The starting design was a 79-residue helical minibinder, modelled against a RelE/ParE family toxin from a type II toxin-antitoxin system.

Target sequence: MNYSIEYFHARIQTEIESWPDGILADYARILELLMEFGPNLRMPHSRAMGGGIFEVRPRGREGIGRAFYCYAMEQRIIILHAFIKKTQATPEQELKIARKRLKEVQNG

Starting design: NVSIRELQRKILATLKEKYKDDPEVSRLLREFEALHERLYSRMSLRWFARFVQRLEKAERPSRVLEEFIRELREEERLR

The binder lay against the target helix that runs from Asp21 to Met35. Binder helix 1 supplied the nonpolar Ile4, Leu7 and Ile11, while helix 3 presented Leu45, Arg46, Ala49 and Val52, followed by the polar Gln53 and Glu56. Near the binder's N-terminus, Val2 paired its backbone with that of Ile5 in a target strand.

All structures and outcomes here are predictions from a model, and none has been checked by experiment. Each mutant was compared with the parent sequence, meaning the best design up to that point.

Gln53→Asn was predicted to be very harmful. Glutamine had hydrogen-bonded to the backbone of target Gly22 and Arg59, and the mutant could not be placed reliably. Asparagine carries the same amide on a shorter arm, so lost reach may have mattered in this parent sequence.

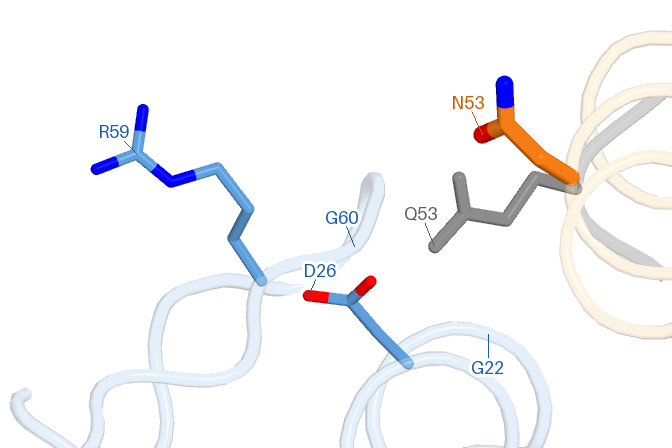
Gln53→Asn is overlaid on the parent pose near target Gly22 and Arg59, with the old side chain gray, the new one orange and target residues blue. The close-ups each come from a single predicted structure, whose polar contacts are dashed; the text goes by what most predictions agree on, which may be fewer bonds.

Leu45→Trp underperformed in silico. Leucine had rested against target Ala28, Arg29 and Glu32. The mutant's position was uncertain, but a bulky indole may be hard to accommodate against this helix face.

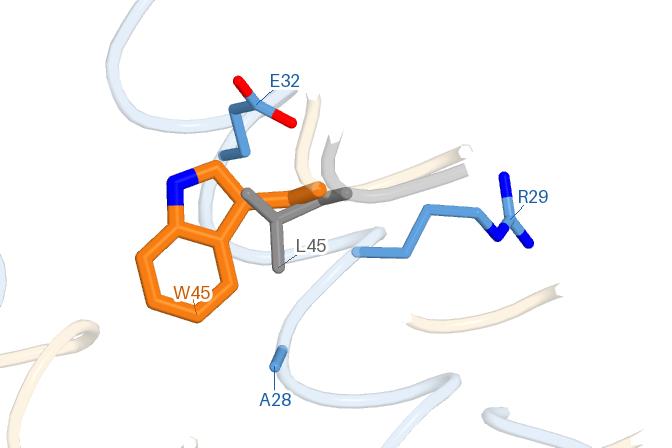
Leu45→Trp is shown beside target Ala28, Arg29 and Glu32.

With Ala49→Leu, the design was much less likely to bind, by the model. The binder's alanine had touched target Ala25, and no dependable complex emerged with leucine. Two facing alanines let helices approach closely, so the larger side chain probably lacked room.

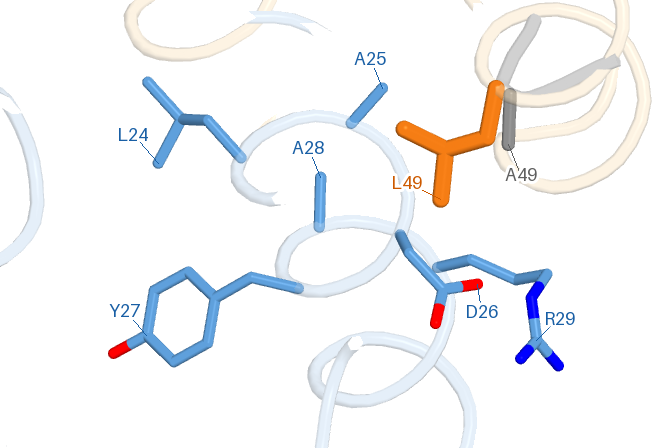
Ala49→Leu is overlaid on the parent pose along target Leu24 through Arg29.

Glu56→Tyr was predicted to bind far worse. Although glutamate sat near the like charge of target Glu62, it had hydrogen-bonded to the backbone of target Gly22. Tyrosine left the binding mode unresolved, perhaps because its ring could not substitute for that polar contact.

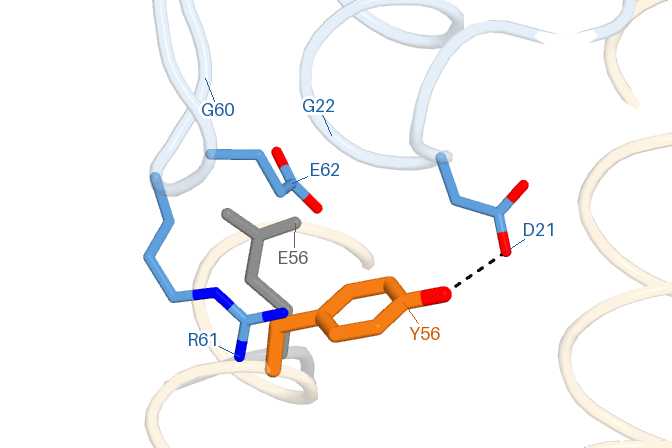
Glu56→Tyr is shown with target Asp21, Gly22, Arg61 and Glu62.

Val2→Tyr + Val52→Trp was far inferior by the score. Binder Val2 had nestled among target Ile5, Tyr7, Leu31 and Met35, and binder Val52 against target Asp21 and Ala25. Either aromatic ring could have crowded its site, but with two swaps and no trustworthy structure, the cause remained open.

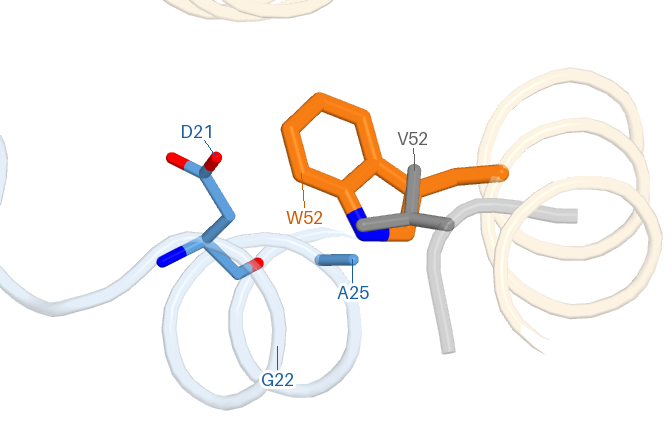
Val52→Trp is shown facing target Asp21, Gly22 and Ala25.

Asn1→Met was predicted to be harmful. Asparagine had only grazed target Ser4, Ile5 and Glu6, and the mutant had no well-defined placement. Such faint contacts did not explain the loss.

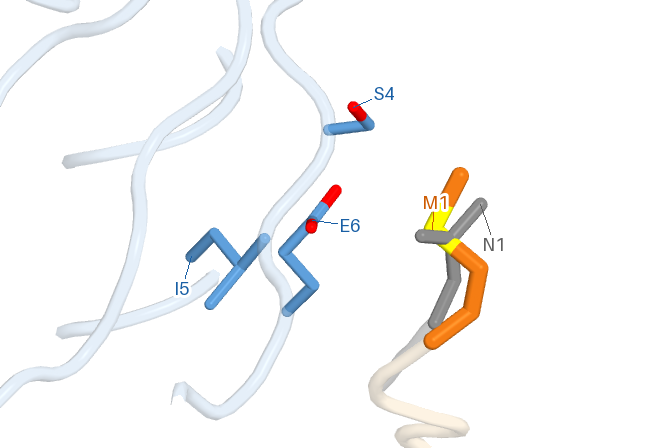
Asn1→Met is shown beside target Ser4, Ile5 and Glu6.

Val52→Thr underperformed badly in silico, with no reliable bound arrangement. Threonine resembles valine in shape but replaces a methyl with a hydroxyl. This suggested that the contact with target Asp21 and Ala25 depended on a nonpolar surface, since burying an unpaired hydroxyl is costly.

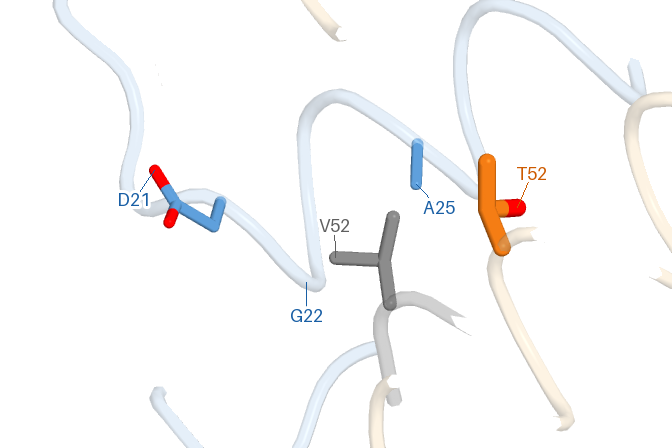
Val52→Thr is shown against target Asp21, Gly22 and Ala25.

Ile4→Val + Glu56→Phe was predicted to bind much worse. The first swap shortened a side chain that had touched target Ala28 and Met35, and the second removed the group that bonded to target Gly22. The complex was uncertain, and the two effects could not be separated.

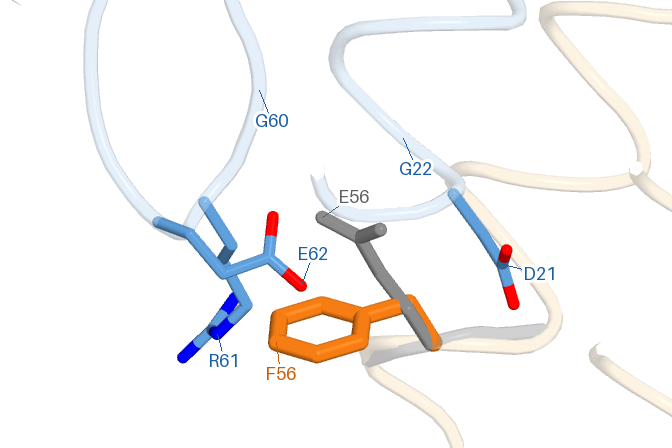
Glu56→Phe is overlaid on the parent pose near target Gly22, Arg61 and Glu62.

Asn1→Phe made the design far less likely to bind, by the model. The ring replaced a residue that scarcely met the target strand, and the binder's position became unclear. As with methionine, a hydrophobic first residue fared poorly for no evident structural reason.

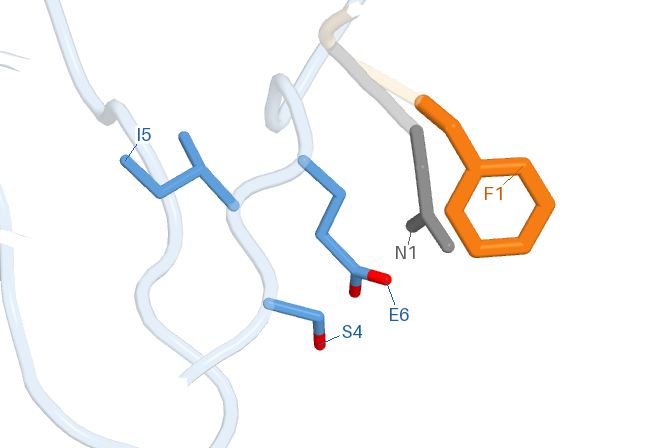
Asn1→Phe is shown next to target Ser4, Ile5 and Glu6.

Leu15→Arg + Gln53→Tyr was predicted to be strongly harmful. Binder Leu15 had merely brushed target Asp21, whereas binder Gln53 had bonded to the target backbone. Tyrosine may have been too bulky near target Gly22, but the mutant gave no credible complex, and arginine could also have contributed.

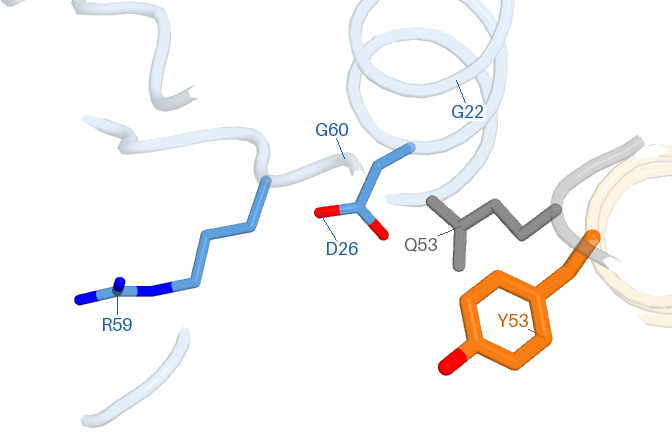
Gln53→Tyr is shown among target Gly22, Asp26, Arg59 and Gly60.

Asn1→Ser + Ile11→Leu was greatly inferior by the score. Binder Ile11 had fitted against target Asp21, Leu24 and Ala25, and leucine's different branching might have disturbed that fit. The mutant's placement was unreliable, however, and neither swap was examined alone.

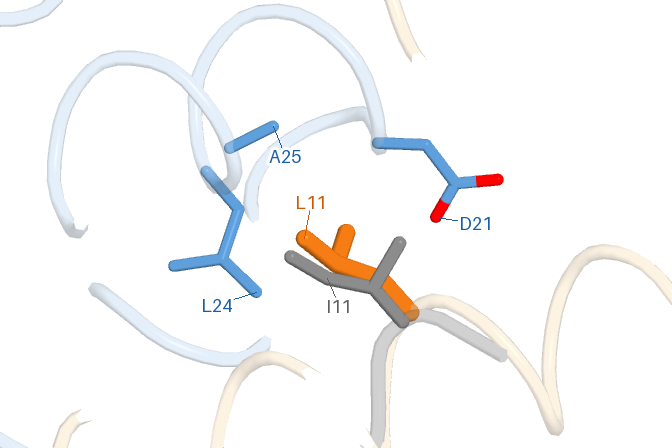
Ile11→Leu is overlaid on the parent pose beside target Asp21, Leu24 and Ala25.

Leu45→Asp + Arg46→Glu was predicted to bind better, and replaced the starting design as the parent sequence. Binder Arg46 had held a positive charge beside target Arg29, and glutamate kept the contact without that repulsion. Binder Asp45 still touched target Arg29 and Glu32, but lost Ala28 and brought a like charge near Glu32. Elsewhere, binder Leu7 lost contact with target Leu24. Charge relief at position 46 plausibly outweighed these costs, although neither swap was isolated.

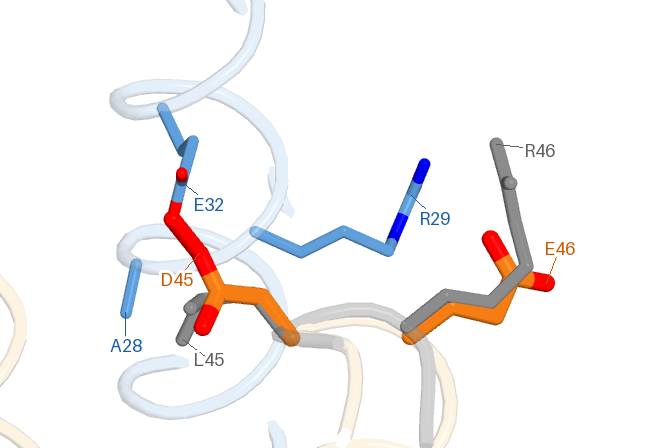
Leu45→Asp + Arg46→Glu is shown opposite target Ala28, Arg29 and Glu32.

Thr14→Arg outperformed that parent sequence by a wide margin in silico and was carried forward. Threonine had simply leaned on target Asp21. Arginine formed a salt bridge with it and hydrogen-bonded to the backbone of target Glu17 and Trp19. A guanidinium group suits such an oxygen-rich site, though the contacts alone did not establish the source of the gain.

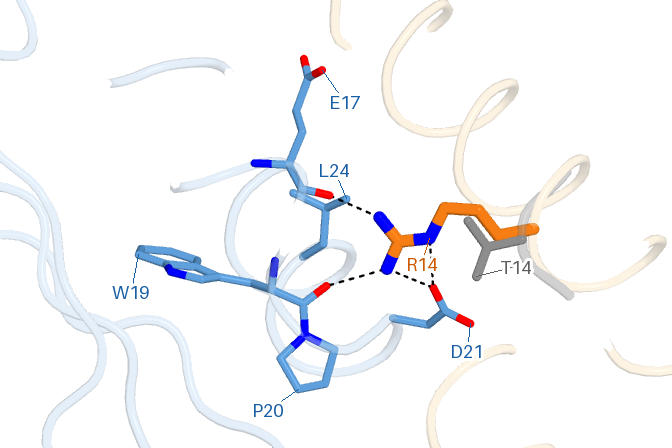
Thr14→Arg is shown with target Glu17, Trp19 and Asp21.

Asp45→Ala was predicted to be helpful and joined the parent sequence. Alanine stayed against target Arg29 and Glu32, and its backbone hydrogen-bonded to Glu32. Removing a carboxylate from beside that glutamate probably eased repulsion, and a preference for a small residue also fitted the tryptophan result.

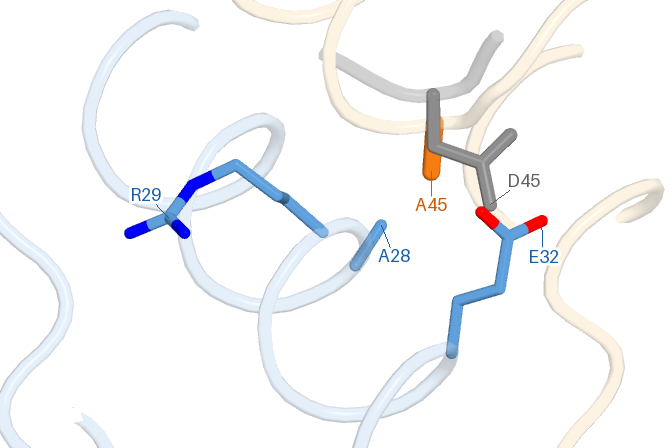
Asp45→Ala is shown beside target Ala28, Arg29 and Glu32.

Ile4→Tyr was inferior by the score and was dropped. In this parent sequence, isoleucine touched target Ala28, Leu31, Glu32 and Met35. Tyrosine gained a hydrogen bond to Glu32 but gave up Leu31 and Met35. Binder Val2 also lost target Met35, while binder Leu7 regained target Leu24. The new contacts apparently did not repay the lost hydrophobic packing.

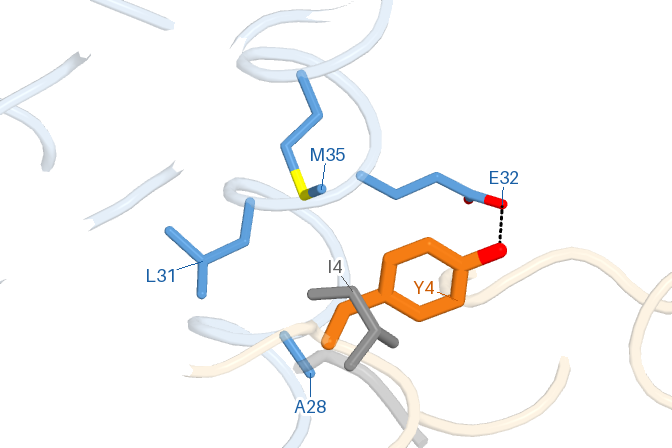
Ile4→Tyr is shown against target Ala28, Leu31, Glu32 and Met35.

Gln53→Asn, repeated in the current parent sequence, was predicted to be harmless but was not kept. Asparagine lost the bonds to target Gly22 and Arg59 and made no consistent contact, while binder Ala49 picked up target Arg29. The same swap had been very damaging in the starting design, so the revised interface perhaps depended less on those bonds.

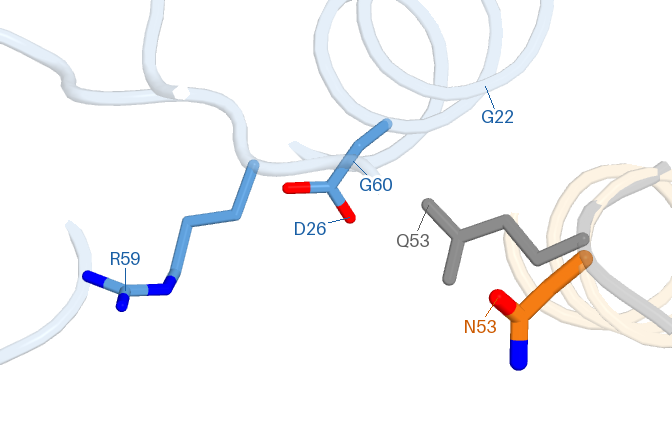
Gln53→Asn is shown near target Gly22, Asp26, Arg59 and Gly60.

Arg14→Val left the design about as likely to bind, by the model, and arginine stayed. Valine rested on target Asp21 without the salt bridge or hydrogen bonds, and binder Gln53 stopped packing against target Gly22. Arginine's polar contacts therefore seemed dispensable here, which cautioned against crediting them for the whole gain over threonine.

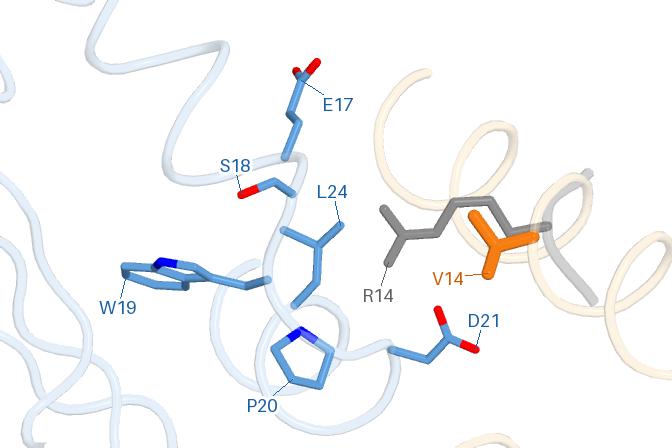
Arg14→Val is shown with target Glu17, Trp19, Asp21 and Leu24.

Asn1→Arg performed about level with the parent sequence in silico and was not adopted. Where asparagine had made little contact, arginine touched and hydrogen-bonded to target Ser4 and formed a salt bridge with target Glu6. It also approached the positive target Arg76, which may have offset those gains.

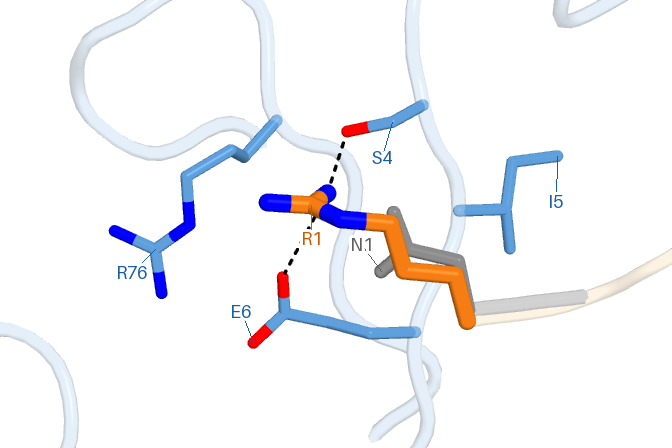
Asn1→Arg is shown among target Ser4, Ile5, Glu6 and Arg76.

The best design overall carried Thr14→Arg + Leu45→Ala + Arg46→Glu. It was predicted to bind far better than the starting design, and its interface was modelled with confidence.

Final design: NVSIRELQRKILARLKEKYKDDPEVSRLLREFEALHERLYSRMSAEWFARFVQRLEKAERPSRVLEEFIRELREEERLR

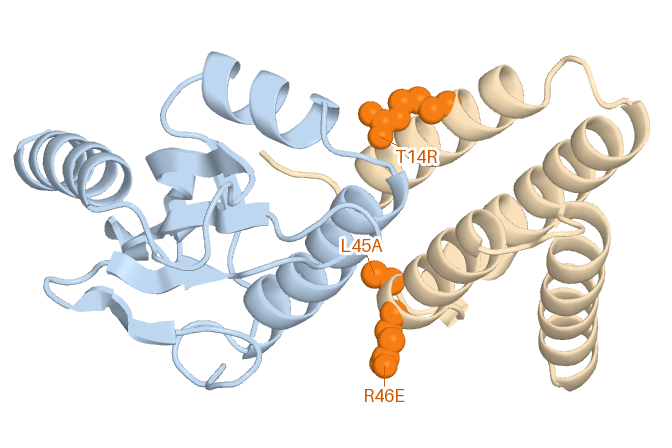
The whole final complex is shown with the target pale blue, the binder pale orange and the side chains that differ from the start as orange spheres.

The predictions favored a compact nonpolar center on the binder. Val2, Ile4, Leu7 and Ile11 covered the target helix and neighboring strand, while a small Ala49 and a nonpolar Val52 met target Ala25. Opposite target Arg29 and Glu32, the preferred combination was a small, neutral residue at binder position 45 with glutamate at 46.

Around target Asp21 and Gly22, the predictions favored arginine at binder position 14, with valine about as good, along with backbone-binding Gln53 and Glu56. Glutamine's length mattered in the starting design but little in the final one. The choices to avoid were added bulk at binder positions 45 and 49, a hydroxyl at 52, tyrosine at 4 or 56, methionine or phenylalanine at 1, and probably like charges facing target Arg29 or Glu32.